Side-chain choices in a minibinder for the anti-sigma F factor antagonist

The target is the anti-sigma F factor antagonist from Clostridia: MSFIFNSKNRTLLVKITGELDLVTAKEFRERLDKAIDEMFTKNLFLDLTRVSFIDSSGLGVILGRYRKIQEKRGIMIIYGMNTNIKRILELSGILSIIPAFNSENEAWTYLERKSLKEA

The starting binder has 72 residues: MTEDERRRAENQRLQDGILRVLLAEVPYLSPEEAGASARQFRDNQPDYGFTPEQLETFEAIMALLEARAAEQ

Backbone model:
């Protein structure tokens, strides 16, 4: 499992490759928390394009980071899901709560609209 | 509905969903996996923000995992 981090406008973009499961969840959580703290993150984008599998442990990390971003009054967005990942996120209820899109551009468009409403 | 009430309701739905997925996984975990799962979820429990009612469900699932971990 690997991660690529980019930060722009207090938004942390995380591209994940591999599985988010019992084996990888600790590293996933620790790397996200470190990046969020070090980059003074307000908003979090999870790029799931290269994620092949998620179980309850991976969902737990997503939940914990969603709550952390909510505490900062930020927005968490997911994009790039394949069919299998979409089904797991639907079953967990994530897709009814966390905004989800096909691409990074759609995520930025959504974030921009939310920011204008707050102004 | 206030923004805080909406946020709490959304969190509860997500929390319930994750507990549901975890419960569905239990029969398919090996004893070693069940033990590791229980330890990980207990260690991270503060992250999840469960309500008292959800904590009862969480503890029941932890007991199922721990019972599976103890199987020969």
């Amino acid at each position: 499992m690997s991660f690529i981090f980019n930060s722009k406008n207090r938004t942390l973009l995380v591209k994940i490759t591999g599985e988010l499961d019992l084996v990888t969840a600790k590293e996933f959580r620790e790397r996200l928390d470190k990046a969020i703290d070090e980059m003074f993150t307000k908003n979090l984008f999870l790029d799931l394009t290269r994620v092949s599998f998620i179980d309850s442990s991976g969902l737990g990390v997503i939940l914990g980071r969603y709550r952390k971003i909510q505490e900062k009054r930020g927005i968490m967005i997911i994009y790039g899901m394949n069919t299998n990942i979409k089904r797991i996120l639907e079953l967990s209820g994530i897709l009814s709560i966390i905004p989800a899109f096909n691409s990074e551009n759609e995520a930025w468009t959504y974030l921009e609209r939310k920011s204008l409403k707050e102004a | 509905m206030t923004e805080d009430e909406r946020r709490r309701a959304e969190n509860q739905r997500l929390q319930d969903g994750i507990l549901r997925v975890l419960l569905a996984e239990v029969p398919y975990l090996s004893p070693e996996e069940a033990g590791a799962s229980a330890r990980q979820f207990r260690d991270n429990q503060p992250d999840y923000g469960f309500t008292p009612e959800q904590l009862e469900t969480f503890e029941a699932i932890m007991a199922l995992l721990e019972a599976r971990a103890a199987e020969q």

The site is mostly helical. The binder's first helix lies against the target's S56 and a hydrophobic surface that includes L59, L63, Y66, I94 and I97. Its second helix meets the target's loop residue L22, the small residues S56, S57 and G60, and the arginines R29, R65 and R67.

All structures and effects here come from computation, not measurement. Each mutant is made from and compared with the reference, the best design so far, which is initially the starting binder. Mutated positions always belong to the binder.

Q: What does R to E at position 7, in the first helix, do?

A: Predicted binding is much weaker, and the mutation is dropped. R7 sits near the target's R73, so reversing its charge might be expected to turn repulsion into attraction. Instead, the mutant cannot be placed reliably on the target, which the contacts do not explain.

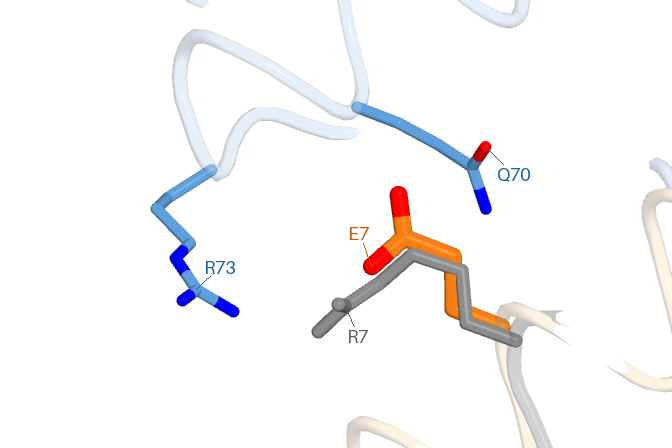
R to E at position 7 is overlaid on the reference pose near target Q70 and R73, with the old side chain gray, the new one orange and target residues blue. These views use one predicted model apiece and draw its polar contacts as dashes; the description keeps to bonds found in a majority of the models.

Q: How does I to V at position 18, in the first helix, fare?

A: Predicted binding is about the same, so I18 stays. Valine is one carbon smaller but touches the same target residues, L59 and L63. Elsewhere, binder V21 gains contact with target I88, and binder Y48 gains a backbone hydrogen bond to target R67, without net benefit.

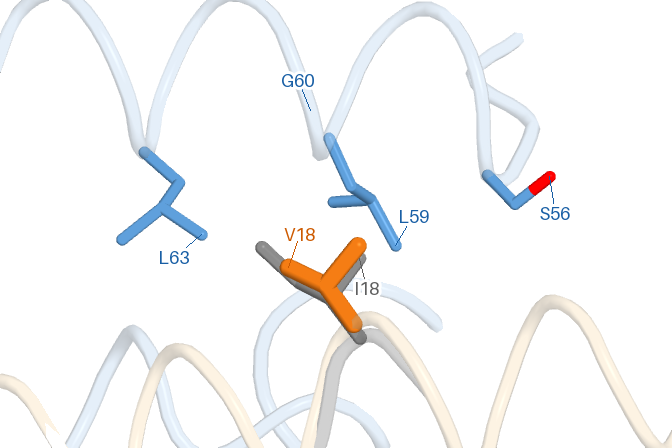
I to V at position 18 is shown with target S56, L59, G60 and L63.

Q: What follows from L to F at position 14, in the first helix?

A: The mutant has much weaker predicted binding and is set aside. L14 nestles against the target's L63, Y66 and I94, whereas phenylalanine yields no dependable model of the complex. Its rigid ring is hydrophobic too, but may be too large for this space.

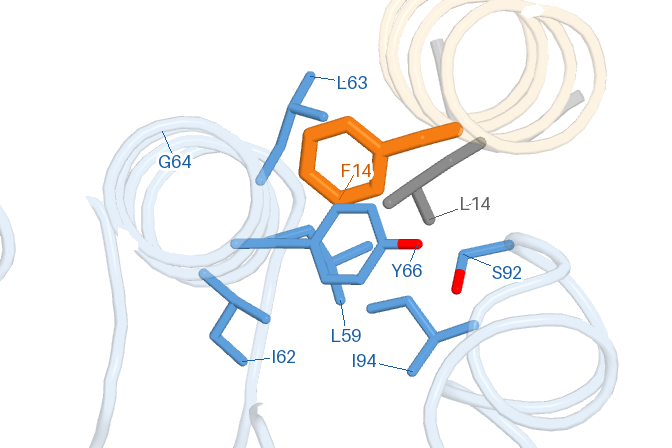
L to F at position 14 is overlaid on the reference pose among target L59, I62, L63, G64, Y66, S92 and I94.

Q: What about I to F at position 18?

A: Predicted binding becomes much weaker, and the reference stands. Isoleucine rests on target L59 and L63, but the mutant's placement is uncertain. Since valine is tolerated, the likely problem is the ring's bulk or shape.

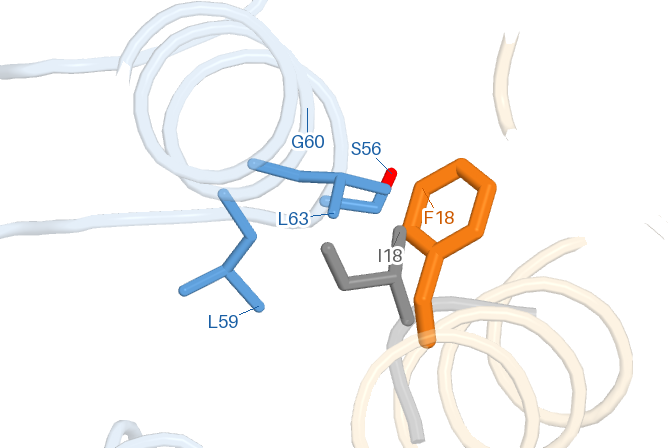
I to F at position 18 is overlaid on the reference pose beside target S56, L59, G60 and L63.

Q: What happens with G to Q at position 49, in a loop?

A: Binding is predicted to be weaker, so glycine stays. G49 only grazes target R67, while glutamine lies against it. Binder V21 also gains target I88, but binder Q15 loses target L63. That loss, or reduced loop flexibility, may outweigh the added contacts.

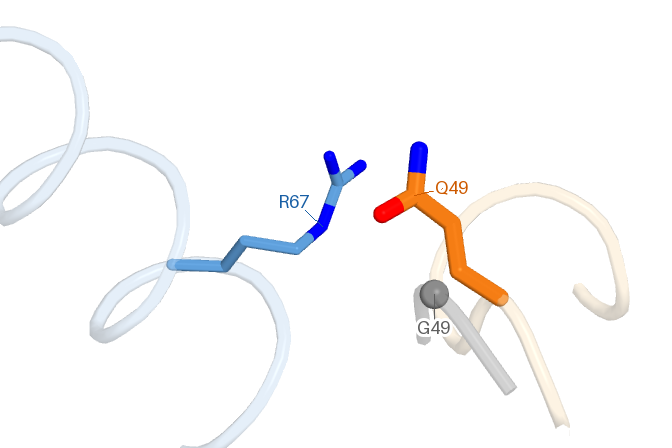
G to Q at position 49 is shown with target R67.

Q: How does S to W at position 37, in the second helix, compare?

A: It makes predicted binding much weaker and is not kept. The small serine fits against the target's L22, and with tryptophan no convincing arrangement emerges. There is probably too little room beside this target loop for an indole ring.

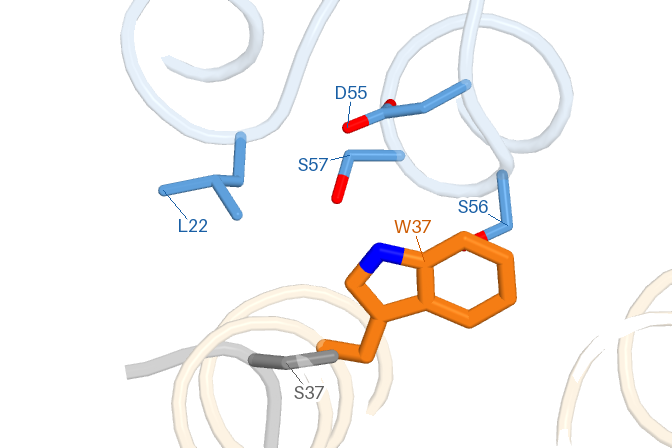
S to W at position 37 is shown with target L22, D55, S56 and S57.

Q: What is the effect of R to A at position 7?

A: Predicted binding is essentially unchanged, and R7 remains. Alanine removes the positive charge near target R73 and just brushes target Q70, while binder V21 picks up target I88. Arginine thus seems dispensable, suggesting that the glutamate mutant suffers from what it adds.

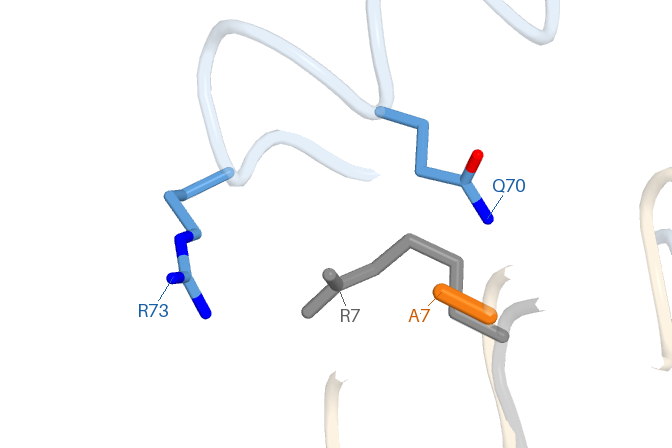
R to A at position 7 is shown with target Q70 and R73.

Q: What does R to I at position 20, in the first helix, do?

A: Much weaker predicted binding results, so arginine is retained. R20 donates a hydrogen bond to the backbone of target L91. An isoleucine side chain cannot do this, which may be why the mutant has no well-defined position on the target.

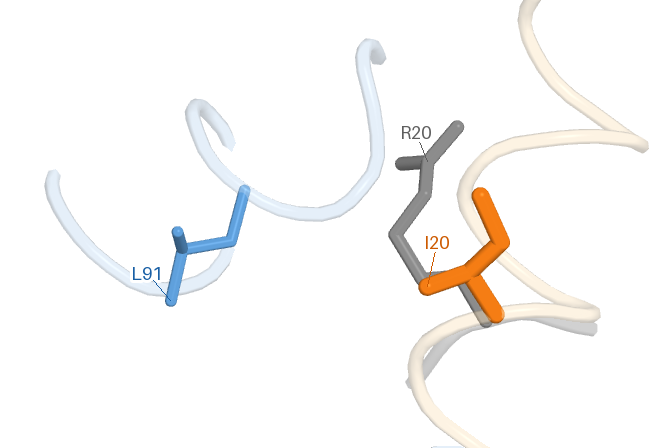
R to I at position 20 is overlaid on the reference pose beside target L91.

Q: How does Q to A at position 40, in the second helix, fare?

A: Predicted binding is far weaker, and the mutation is discarded. Q40 leans on the target's L22, and the alanine complex is too uncertain to interpret. A methyl group presumably cannot cover the leucine as glutamine does.

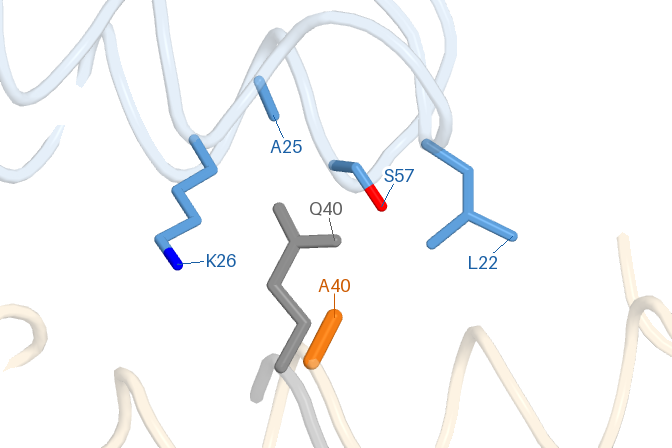
Q to A at position 40 is shown with target L22, A25, K26 and S57.

Q: What follows from D to E at position 47, in the second helix?

A: Predicted binding is much stronger, and this mutant becomes the reference. D47 forms a salt bridge with target R65 and a backbone hydrogen bond to target R67. Glutamate keeps both, adds a salt bridge with target R29, and presses against that arginine and target G64. The extra methylene appears to put the same charge within reach of both R29 and R65.

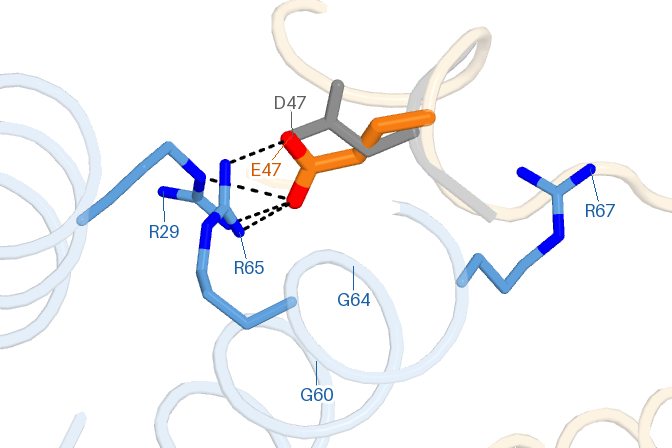
D to E at position 47 is shown with target R29, G60, G64, R65 and R67.

Q: What happens with N to T at position 11, in the first helix?

A: Binding is predicted to be stronger, so T11 joins E47 in the reference. N11 hydrogen-bonds to target Q70 in the starting binder, but once E47 is present it only skims target Y66 and R67. Threonine sits against R67, and its branched side chain may fill that space better.

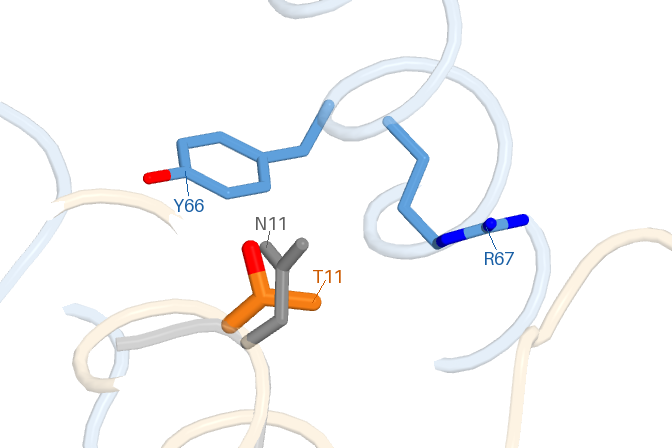
N to T at position 11 is shown with target Y66 and R67.

Q: How does I to L at position 18 compare?

A: It gives stronger predicted binding and is carried forward with T11 and E47. Leucine keeps isoleucine's contacts with target L59 and L63 and adds S56 and G60. Binder L14 also gains target I97 and I98. Moving the branch farther from the backbone seems to improve the fit without phenylalanine's bulk.

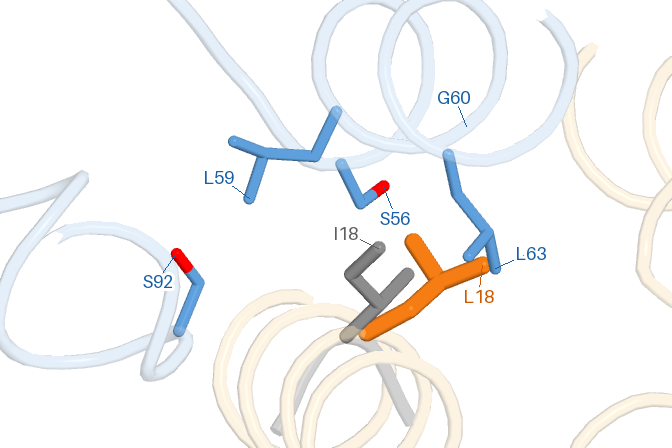
I to L at position 18 is shown with target S56, L59, G60, L63 and S92.

Q: What is the effect of E to Y at position 25, in the first helix?

A: Predicted binding is much weaker, so E25 stays. Although close to the negative D55 of the target, glutamate lies against target S56 and hydrogen-bonds to both its backbone and side chain. With tyrosine, the binder's position is unresolved. Those hydrogen bonds probably matter more than the repulsion.

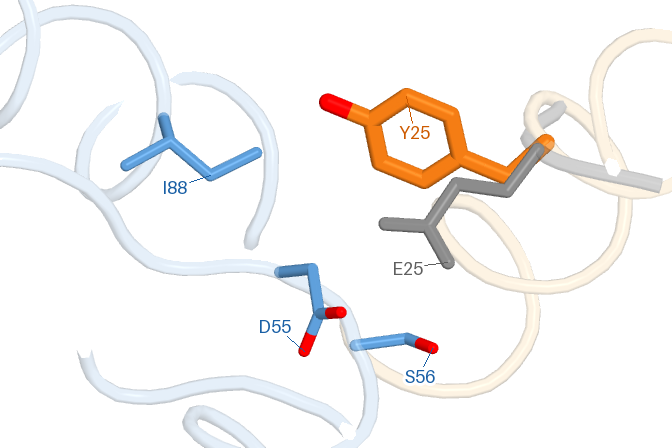
E to Y at position 25 is overlaid on the reference pose near target D55, S56 and I88.

Q: What about R to Y at position 13, in the first helix?

A: This mutant shows far weaker predicted binding and is dropped. In the reference, R13 makes only glancing contact with target S92 and I97, yet tyrosine leaves no trustworthy model of the complex. Such light contacts do not account for so large an effect.

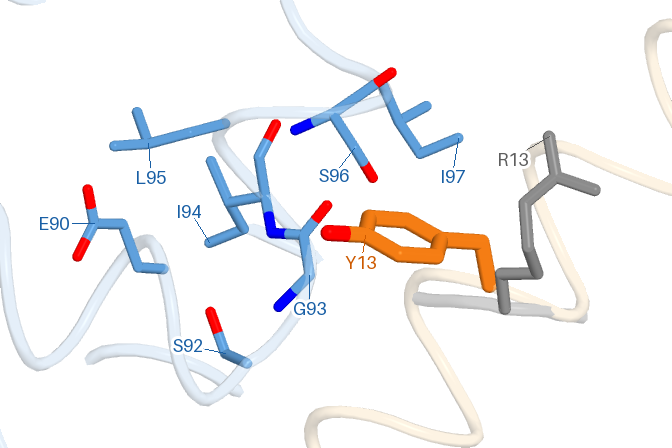
R to Y at position 13 is overlaid on the reference pose near target E90, S92, G93, I94, L95, S96 and I97.

Q: What does Q to W at position 15, in the first helix, do?

A: Predicted binding turns much weaker, and glutamine is kept. Both side chains touch target L63, and binder R7 gains target Q70. However, binder L18, V21 and E47 lose their contacts with target L63, I88 and G64, respectively. The large ring may wedge the surfaces apart.

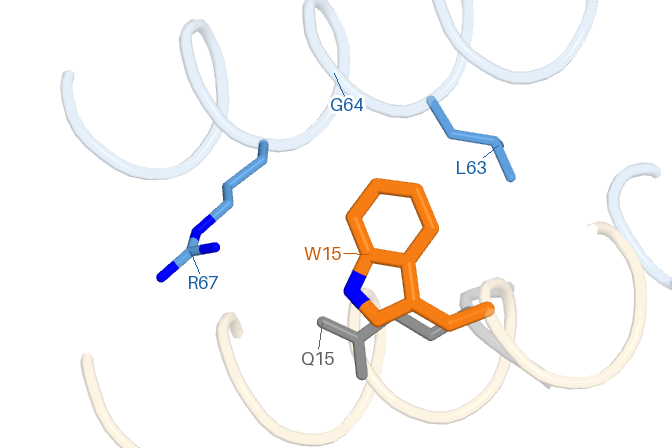
Q to W at position 15 is shown with target L63, G64 and R67.

Q: How does L to N at position 22, in the first helix, fare?

A: Binding is predicted to be much weaker, leaving the reference unchanged. The binder's L22 rests on target S56, while the asparagine mutant cannot be positioned with confidence. A polar amide may be a poor substitute for leucine's nonpolar packing, either at the interface or within the binder.

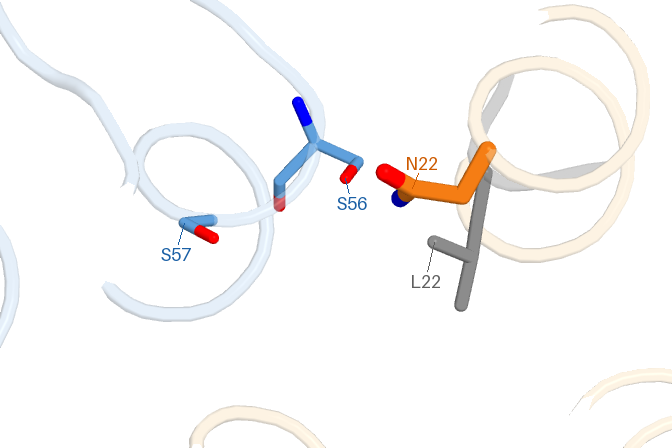
L to N at position 22 is overlaid on the reference pose beside target S56 and S57.

The best design overall combines T11, L18 and E47, and its predicted binding is much stronger than the starting binder's, with a confidently modelled interface: MTEDERRRAETQRLQDGLLRVLLAEVPYLSPEEAGASARQFRDNQPEYGFTPEQLETFEAIMALLEARAAEQ

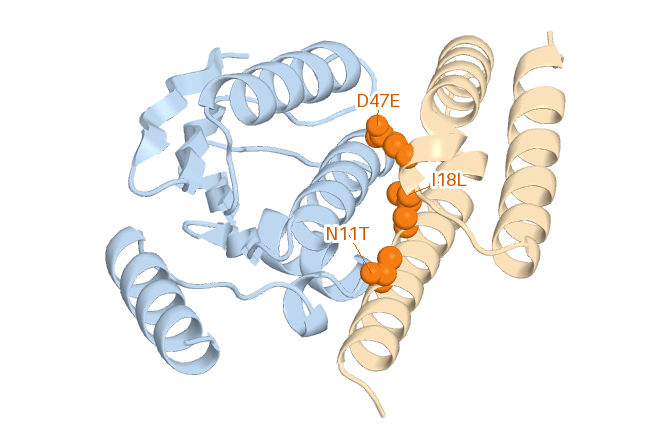
The final complex shows the target in pale blue and the binder in pale orange, with the side chains changed at positions 11, 18 and 47 as orange spheres.

Against this target, the predictions favor medium-sized aliphatic side chains on the hydrophobic surface: binder L14 against target Y66, I94, I97 and I98, and binder L18 against target L59, G60 and L63, with binder V21 alongside. They also favor glutamate at position 47, which in the final model forms a salt bridge with target R65 and lies against R29, and threonine at position 11 beside target R67.

The predictions further favor keeping the hydrogen bonds from binder R20 to target L91 and from binder E25 to target S56, along with the binder's L22, a small residue at position 37 and glutamine at position 40. Position 7 accepts arginine or alanine, but glutamate there is disfavored, as is glutamine in place of the loop glycine at 49. Above all, they argue against adding aromatic bulk: the rings tried at positions 13, 14, 15, 18, 25 and 37 all make predicted binding much weaker.